# Reading a nanobody interface on a bacterial phosphotransferase, change by change

The surface covered here is a mostly helical face of the target. Greasy side chains form its middle, and acidic and basic residues lie toward one edge. A binder therefore has two jobs: to bury apolar surface and to answer the charges beside it. The target is phosphoenolpyruvate–glycerone phosphotransferase from Caldanaerobius, possibly a single domain of it, and the binder is a nanobody. Nothing below was measured in a laboratory; structures and effects on binding alike are computed predictions.

Target sequence: MVNIVLVSHSKKMAEGLQDLLYDMVKDSVRVVAVGGLEGDSLGTDAGRILNAIEEVYTDDGVVVITDLGSAVVSAQMAINMIEDEKKRNNVRIADCPFLEGAVAAVLEASIRGKIEDVLNAAQQARDYGKIV

Starting nanobody sequence: QVQLVESGGGLVQPGGRLRLSCAASGFTGGILMMQWYRQSPGTERELVAAIIIGSGNTDYGDSVKGRFTISRDNAKTTVYLEMNSLKPEDTATYYCSAYEGPRKYWGRGTQVTVSS

Backbone model:
């Protein structure tokens, strides 16, 4: 099962999205929220991201979804800290909107989608319209 | 207004075939996934099949795998459930559902009866 790590500069934002995704798919996909720095300050922490990746990793892989492009730096640092090359190559950052991408990703993962399917679903969420 | 309209239910003999349709209309956002569920009296709804509208990837409940096929039309507004080798235990009300983003919608259902 491909699992998902959410990374936000805001702990509350990541946890709010985690709650929304849990309501959709329950335990069929594991979603871990990572956000903020010590003392509830805003930011991202590569060590916390790495811990979350390790917590949910399976050989099916992990997709990391970030709120802003600056969080990609921390996510990439966390991935680079993974010593096992096979595992490191099986953790991928999706280039997608935070909310819309995570919703699409979790649905694809819930039907046992492969990591490339989950990434494609997340990235295609850019086509998500909100205005009628 | 958002609508999911099922059709194609009916009475069929064991070993027979049916094709269910679910037409989606009135959705303002993209439909991400459509599913078929079924429910017999006194039971909870059980997932029968799911399809990701964009990719076409599918999944099935264990009891129907190999016998049922979910598919979508080219316009991606209608999904089908092709039911083969029907058994009396397939008798149920079949419901279509759709995810528009995180929100799940349900149709009113169509009855399938497999009479032995």
């Amino acid at each position: 099962m491909v699992n998902i790590v959410l990374v936000s500069h805001s702990k509350k934002m990541a946890e709010g999205l985690q709650d929304l995704l849990y309501d959709m798919v329950k335990d069929s996909v594991r979603v871990v929220a990572v956000g903020g720095l010590e003392g509830d300050s805003l930011g991202t922490d590569a060590g916390r991201i790495l811990n979350a990746i390790e917590e949910v990793y399976t050989d099916d892989g992990v997709v990391v979804i970030t709120d802003l492009g600056s969080a990609v730096v921390s996510a990439q640092m966390a991935i680079n800290m993974i010593e096992d090359e096979k595992k490191r190559n099986n953790v991928r950052i999706a280039d997608c909107p935070f909310l819309e991408g995570a919703v699409a990703a979790v649905l694809e993962a819930s039907i046992r989608g492969k990591i490339e399917d989950v990434l494609n679903a997340a990235q295609q969420a850019r086509d998500y319209g909100k205005i009628v | 207004q958002v609508q999911l309209v099922e059709s194609g239910g009916g009475l069929v003999q064991p070993g027979g075939r049916l094709r269910l349709s679910c037409a989606a209309s009135g959705f303002t956002g993209g439909i991400l996934m459509m599913q078929w569920y079924r429910q017999s009296p006194g039971t909870e709804r059980e997932l029968v099949a799911a399809i990701i509208i964009g990719s076409g990837n599918t999944d099935y409940g264990d009891s129907v795998k190999g016998r049922f096929t979910i598919s979508r039309d080219n316009a991606k507004t209608t999904v089908y459930l092709e039911m083969n080798s029907l058994k009396p235990e397939d008798t149920a009300t079949y419901y279509c559902s759709a995810y528009e983003g995180p929100r799940k919608y349900w149709g009113r259902g169509t009855q399938v009866t497999v009479s032995s």

Residue numbers simply count along each chain, so the nanobody's do not follow an antibody numbering scheme.

On the target, L20, M24, V103, L107 and I111 supply apolar surface, with Y128 nearby. E108 and D117 are acidic, and R112 is basic. In the starting nanobody, L32 and M33 (CDR1) pack on L107, and L32 also reaches Y128. In CDR2, I52 packs on L107, E108 and I111, N57 hydrogen-bonds to E108, and D59 forms a salt bridge with R112. In CDR3, Y99 and P102 cover the M24 side. This nanobody is the first incumbent, the design each variant must beat.

## D59N

This change in CDR2 swaps an acid for its neutral amide. The variant is a poorer predicted binder, and the incumbent stays. D59 packs on the target's I111 and pairs with R112. N59 still packs on I111 and hydrogen-bonds to its backbone, but the salt bridge is gone. The binder's K65 also no longer sits near the like-charged R112, yet that relief does not rescue the variant. Losing the negative charge opposite R112 is the likely cause.

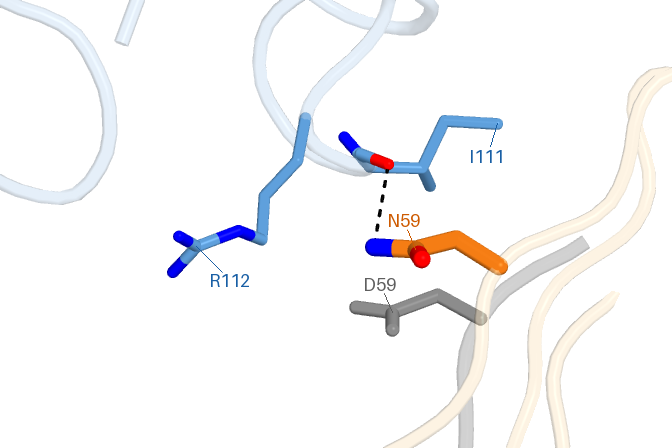
Close-up of D59N with target residues I111 and R112; the old side chain is gray, the new one orange and the target blue. Throughout, dashed lines are the polar contacts of just the one model drawn; the text counts only contacts that most of the models share.

## D59T and G101R

One change removes the acid in CDR2 again, and the other puts a large, charged side chain at a CDR3 glycine. Together they are much less likely to bind, by the model, so the incumbent is kept. D59 holds R112, while G101 only grazes M24, V103 and L107. The variant has no reliable predicted placement, so its new contacts cannot be read. Loss of the D59 charge probably contributes, but the pair cannot be separated.

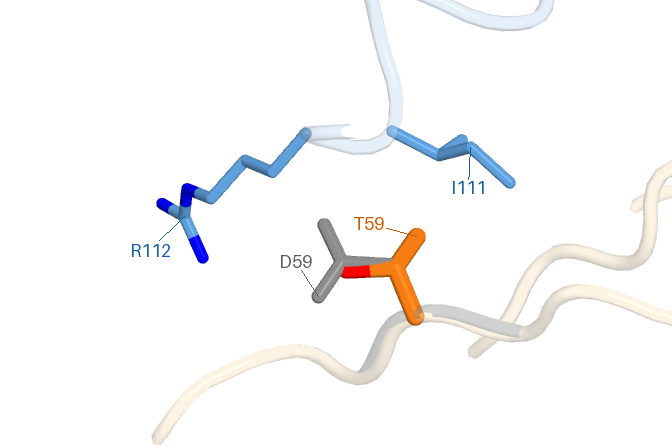
D59T laid onto the earlier design's pose, near target residues I111 and R112.

## L32T and N57G

The first change makes a CDR1 leucine smaller and more polar; the second strips the side chain from N57 in CDR2. The predicted effect is strongly negative, and the incumbent remains. L32 packs on L107 and Y128 of the target, and N57 hydrogen-bonds to E108. No trustworthy pose emerges for the variant. Both original contacts are put at risk, which may explain the drop, though not how much each change costs.

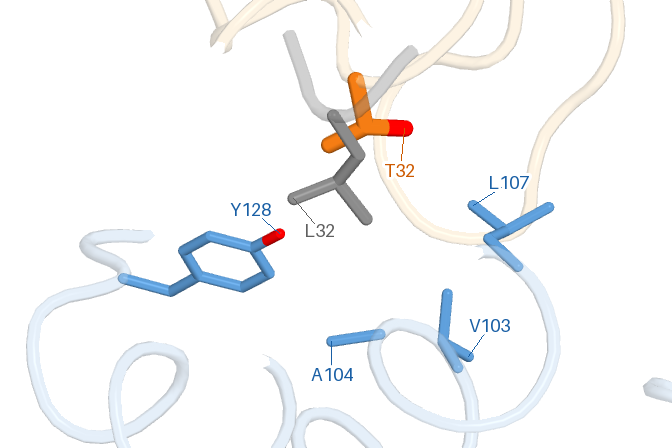
Close-up of L32T with target residues V103, A104, L107 and Y128.

## N57R

Here a neutral CDR2 side chain becomes long and positively charged. The variant is predicted to bind more tightly and becomes the new incumbent. N57 had one hydrogen bond to E108. R57 forms salt bridges with both E108 and D117, packs on them and on I111, and hydrogen-bonds to the backbone of E108 and I111. Nearby, M33 and A50 now pack on I111, and the backbone of Y60 hydrogen-bonds to R112, while I52 gives up L107. A positive charge facing two acids is the likely gain.

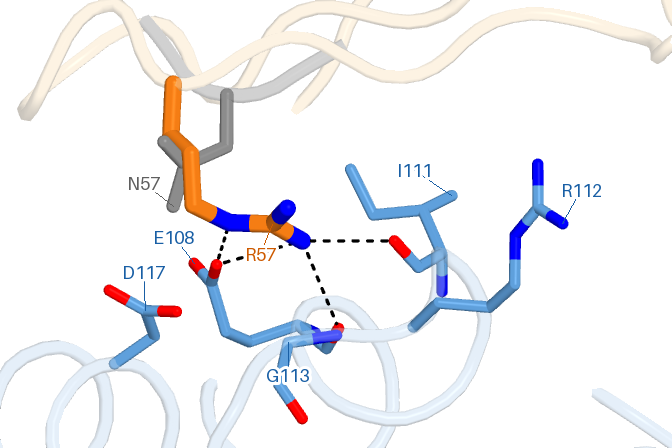
Close-up of N57R with target residues E108, I111, R112, G113 and D117.

## I52V

This CDR2 change trims one carbon from an apolar side chain. It is predicted to diminish binding, so the R57 incumbent stands. I52 packs on the target's E108 and I111, whereas V52 only skims them. The smaller side chain presumably leaves less surface buried.

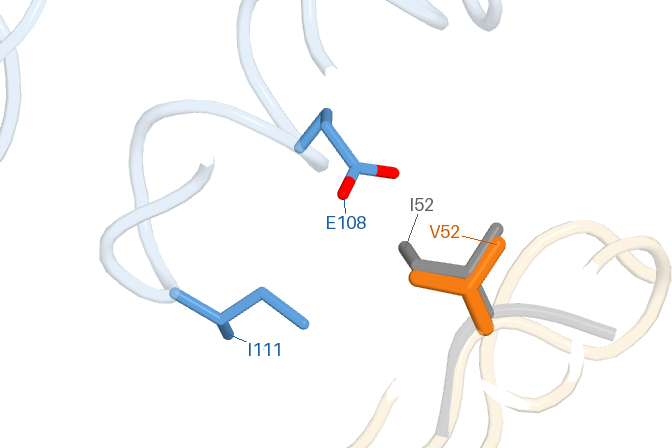
Close-up of I52V with target residues E108 and I111.

## I52K and Y99K

Two lysines arrive together, one in CDR2 and one in CDR3. This variant is a far poorer predicted binder, and the incumbent does not change. I52 packs on E108 and I111; Y99 packs on M24 and L107 and hydrogen-bonds to the backbone of M24. With both replaced, the model gives no dependable arrangement. Charge placed against largely apolar surface is a plausible reason, but the two lysines' shares are unknown.

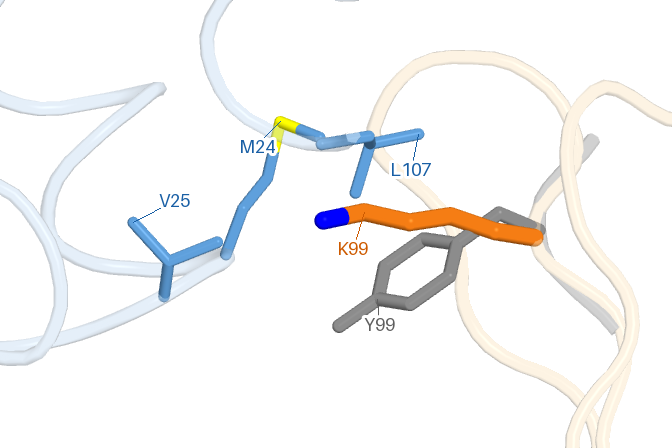
Y99K laid onto the earlier design's pose, near target residues M24, V25 and L107.

## I52M

At the same CDR2 position, isoleucine gives way to the longer, unbranched methionine. The model favors this variant, predicting that it boosts binding, and it becomes the incumbent. M52 keeps I52's packing on E108 and I111 and adds L107. Greater length probably lets it cover more of the apolar surface.

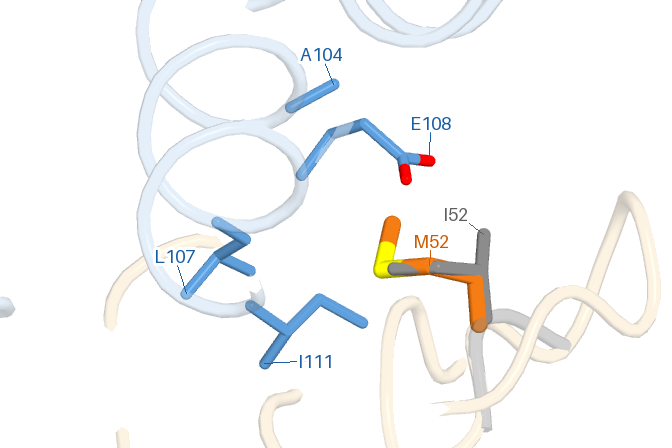
Close-up of I52M with target residues A104, L107, E108 and I111.

## M34V

This change shortens an apolar CDR1 side chain. The predicted effect is about neutral, and the incumbent is retained. Neither M34 nor V34 has a lasting contact with the target, which fits the lack of response.

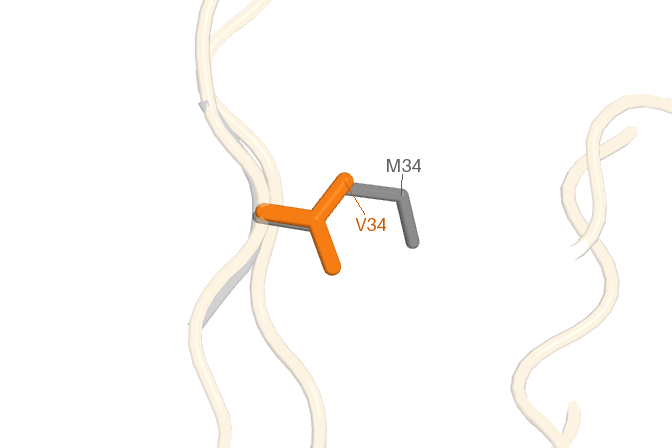
Close-up of M34V, with no target residue near enough to be drawn.

## D59N and Y99I

The charge loss at D59 returns, now joined by the loss of an aromatic ring in CDR3. The variant is predicted to bind much more weakly, and the incumbent holds. D59 pairs with R112, and Y99 packs on M24 and L107 while hydrogen-bonding to the backbone of M24. The modelled pose is too uncertain to show what replaces them. D59N alone also lowered the prediction in the starting design; what Y99I adds remains open.

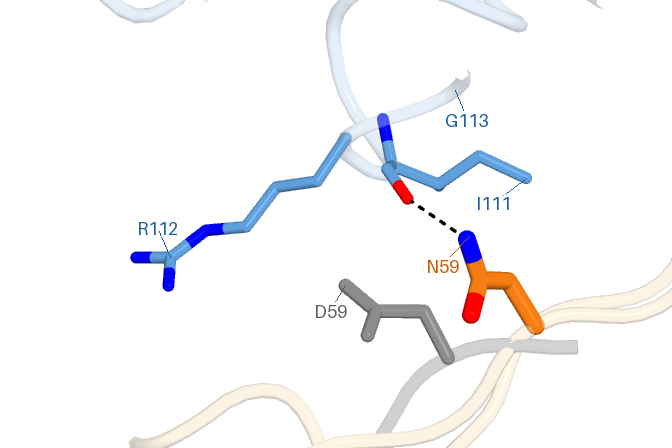
Close-up of D59N with target residues I111, R112 and G113.

## R57F

The charged CDR2 arginine becomes an apolar aromatic. Predicted binding falls steeply, leaving the incumbent in place. R57 forms salt bridges with E108 and D117 and hydrogen-bonds to the backbone of I111. F57 still packs on E108 and I111, and adds R112 and G113, but it can form no salt bridge. Packing seems unable to make up for the lost charge.

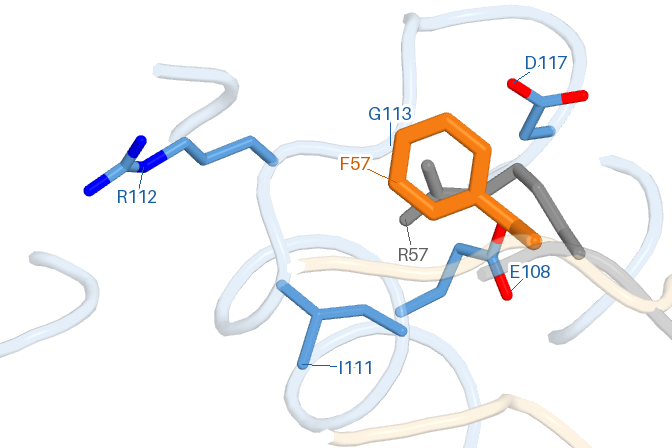
Close-up of R57F with target residues E108, I111, R112, G113 and D117.

## M52I and P102V

The first change restores the original isoleucine in CDR2; the second replaces a CDR3 proline with valine. Together they make a poorer predicted binder, and the incumbent stays. I52 loses M52's packing on L107, keeping E108 and I111. V102 packs on L20, M24 and V103, just as P102 does, and D59 gains packing on R112. The shorter side chain at position 52 is a likely contributor, while any cost of P102V is hidden.

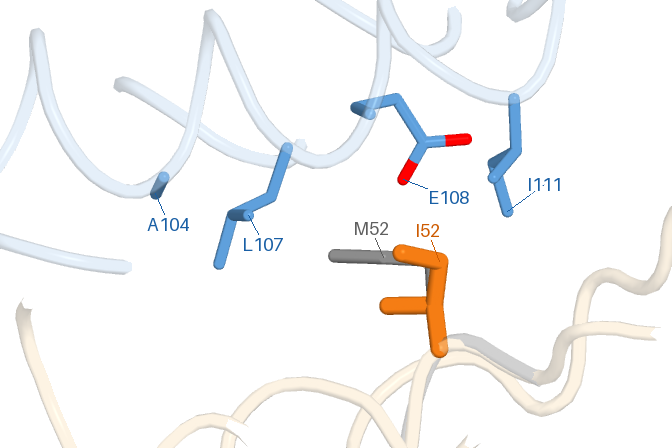
Close-up of M52I with target residues A104, L107, E108 and I111.

## M33V

A long, flexible CDR1 side chain becomes a short, branched one. The variant is much less likely to bind, by the model, and is not carried forward. M33 packs on L107 and I111, but V33 reaches only L107. M52 also loses its packing on L107, while D59 gains some on R112. Reduced apolar burial is the probable reason.

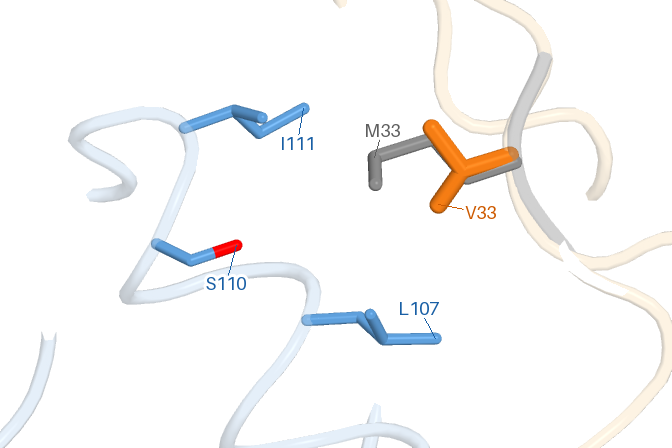
Close-up of M33V with target residues L107, S110 and I111.

## R57N and P102V

This pair restores the original asparagine in CDR2 and brings valine back to position 102. The predicted effect is negative, so the incumbent remains. N57 hydrogen-bonds to E108 and D117 but has no charge to pair with them. A50 loses its packing on I111, and Y60 its backbone hydrogen bond to R112. V102 again keeps the contacts of P102. The missing positive charge probably matters; the part played by P102V is not isolated.

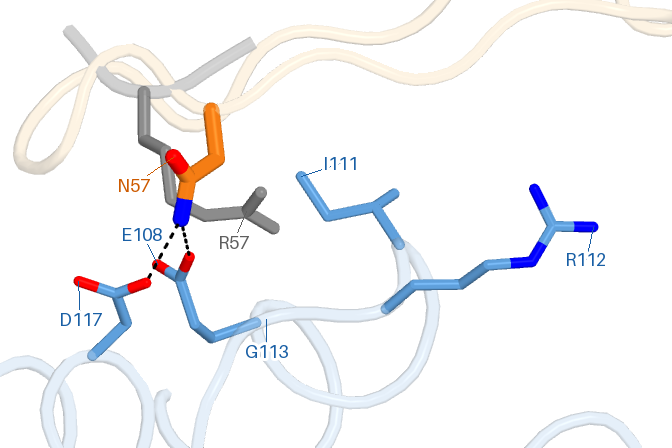
Close-up of R57N with target residues E108, I111, R112, G113 and D117.

## M52W

Methionine in CDR2 becomes the much bulkier tryptophan. This is predicted to diminish binding severely, and the incumbent is unchanged. W52 packs on A104, L107 and E108 and hydrogen-bonds to E108, but gives up I111. Around it, R57 loses its contacts with I111, and D59 loses its salt bridge with R112 and ends up near the like-charged E108. L47 gains packing on I111. The extra bulk probably disturbs the neighbors more than its own contacts repay.

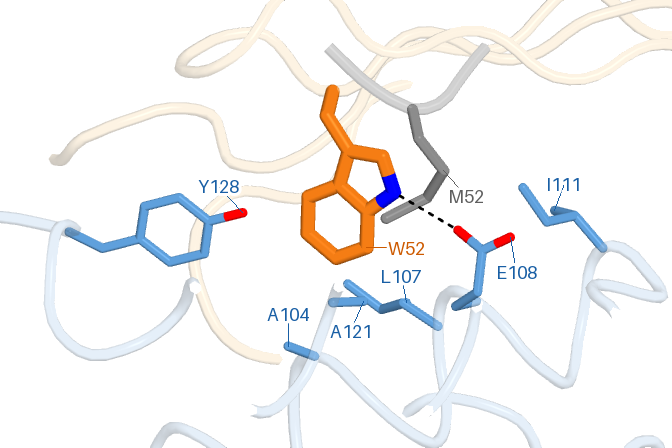
Close-up of M52W with target residues A104, L107, E108, I111, A121 and Y128.

## Y99R

An aromatic side chain in CDR3 becomes a charged one. The variant is a poorer predicted binder, and the incumbent keeps its place. R99 retains the packing on M24 and L107 and the hydrogen bond to the backbone of M24, while M33 loses L107. The contacts explain little by themselves; a charge on apolar surface may carry a cost they do not show.

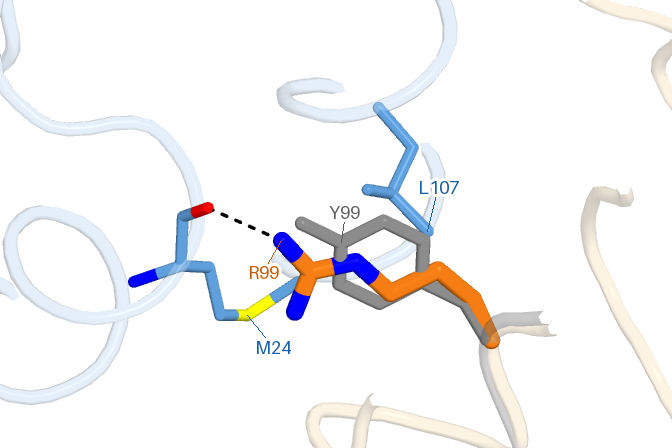
Close-up of Y99R with target residues M24 and L107.

## R57K and G101L

One change keeps the positive charge in CDR2 but alters the side chain that carries it; the other adds a bulky apolar side chain at the CDR3 glycine. Predicted binding drops sharply, and the incumbent stands. R57 engages E108, D117 and the backbone of I111, while G101 lies only at the fringe of M24, V103 and L107. The model offers no firm pose, so neither the lysine nor the leucine can be singled out.

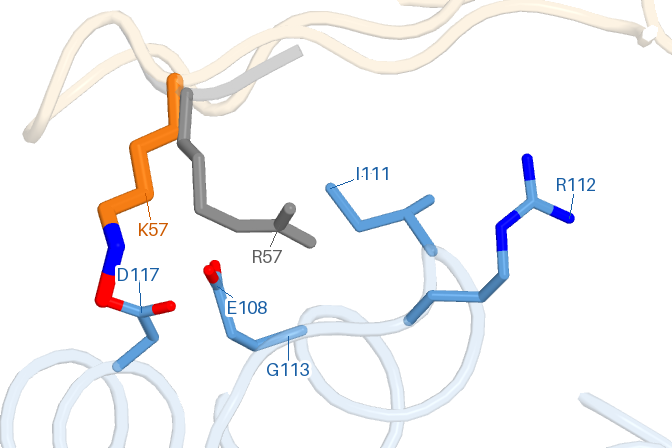
Close-up of R57K with target residues E108, I111, R112, G113 and D117.

## M33L and Y99W

A CDR1 methionine becomes leucine, and a CDR3 tyrosine becomes the larger tryptophan. The pair is more likely to bind, by the model, and replaces the incumbent. L33 packs on L107 and I111, as M33 did. W99 keeps the packing on M24 and L107 but loses the hydrogen bond to the backbone of M24, and M52 no longer packs on L107. The contact changes do not account for the gain. A larger aromatic surface may help, but the two changes were not tested apart.

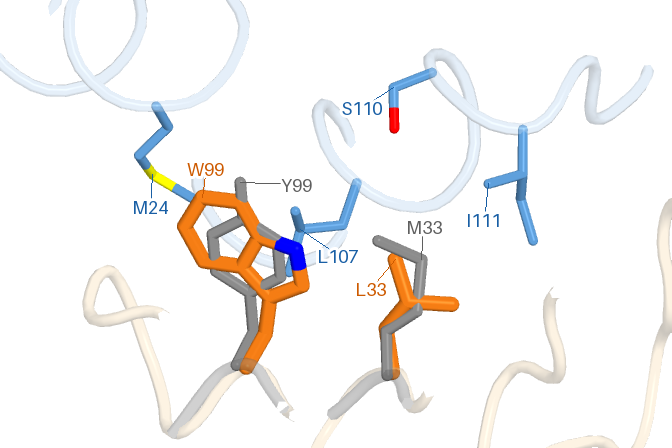
Close-up of M33L and Y99W with target residues M24, L107, S110 and I111.

## The final design

The last incumbent is the best design overall, and it is predicted to bind far more tightly than the starting nanobody. It carries M33L, I52M, N57R and Y99W.

Final nanobody sequence: QVQLVESGGGLVQPGGRLRLSCAASGFTGGILLMQWYRQSPGTERELVAAIMIGSGRTDYGDSVKGRFTISRDNAKTTVYLEMNSLKPEDTATYYCSAWEGPRKYWGRGTQVTVSS

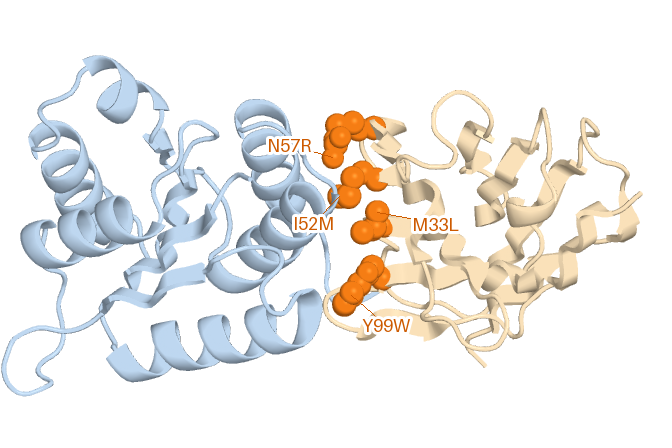
The whole final complex, with the target pale blue, the binder pale orange and the side chains that differ from the start shown as orange spheres.

## What this target wants from a binder

The predictions favor an apolar core flanked by well-placed charges. Binder position 57 faces E108 and D117 and favors arginine: phenylalanine alone does far worse, and asparagine does worse in company with P102V. Lysine, tried only beside G101L, remains unresolved. Position 59 favors aspartate, which pairs with R112; even the similar-sized asparagine is poorer.

Position 52 favors a slim, long apolar side chain. Methionine beats isoleucine, while valine is too small and tryptophan apparently too large. Position 33 also needs apolar reach toward L107 and I111: valine falls short, and leucine is promising, though it was tested only with Y99W. Position 99, over M24 and L107, appears to favor an aromatic. Arginine is poorer there, and tryptophan's gain is shared with M33L.

Other lessons are weaker. L32, G101 and P102 are best left alone for now, since their replacements were tried only alongside other changes and never in a winning variant. M34 tolerates valine, but offers little to gain. Above all, the predictions advise against giving up charge opposite E108, D117 or R112, and against shortening the side chains that cover L107 and I111.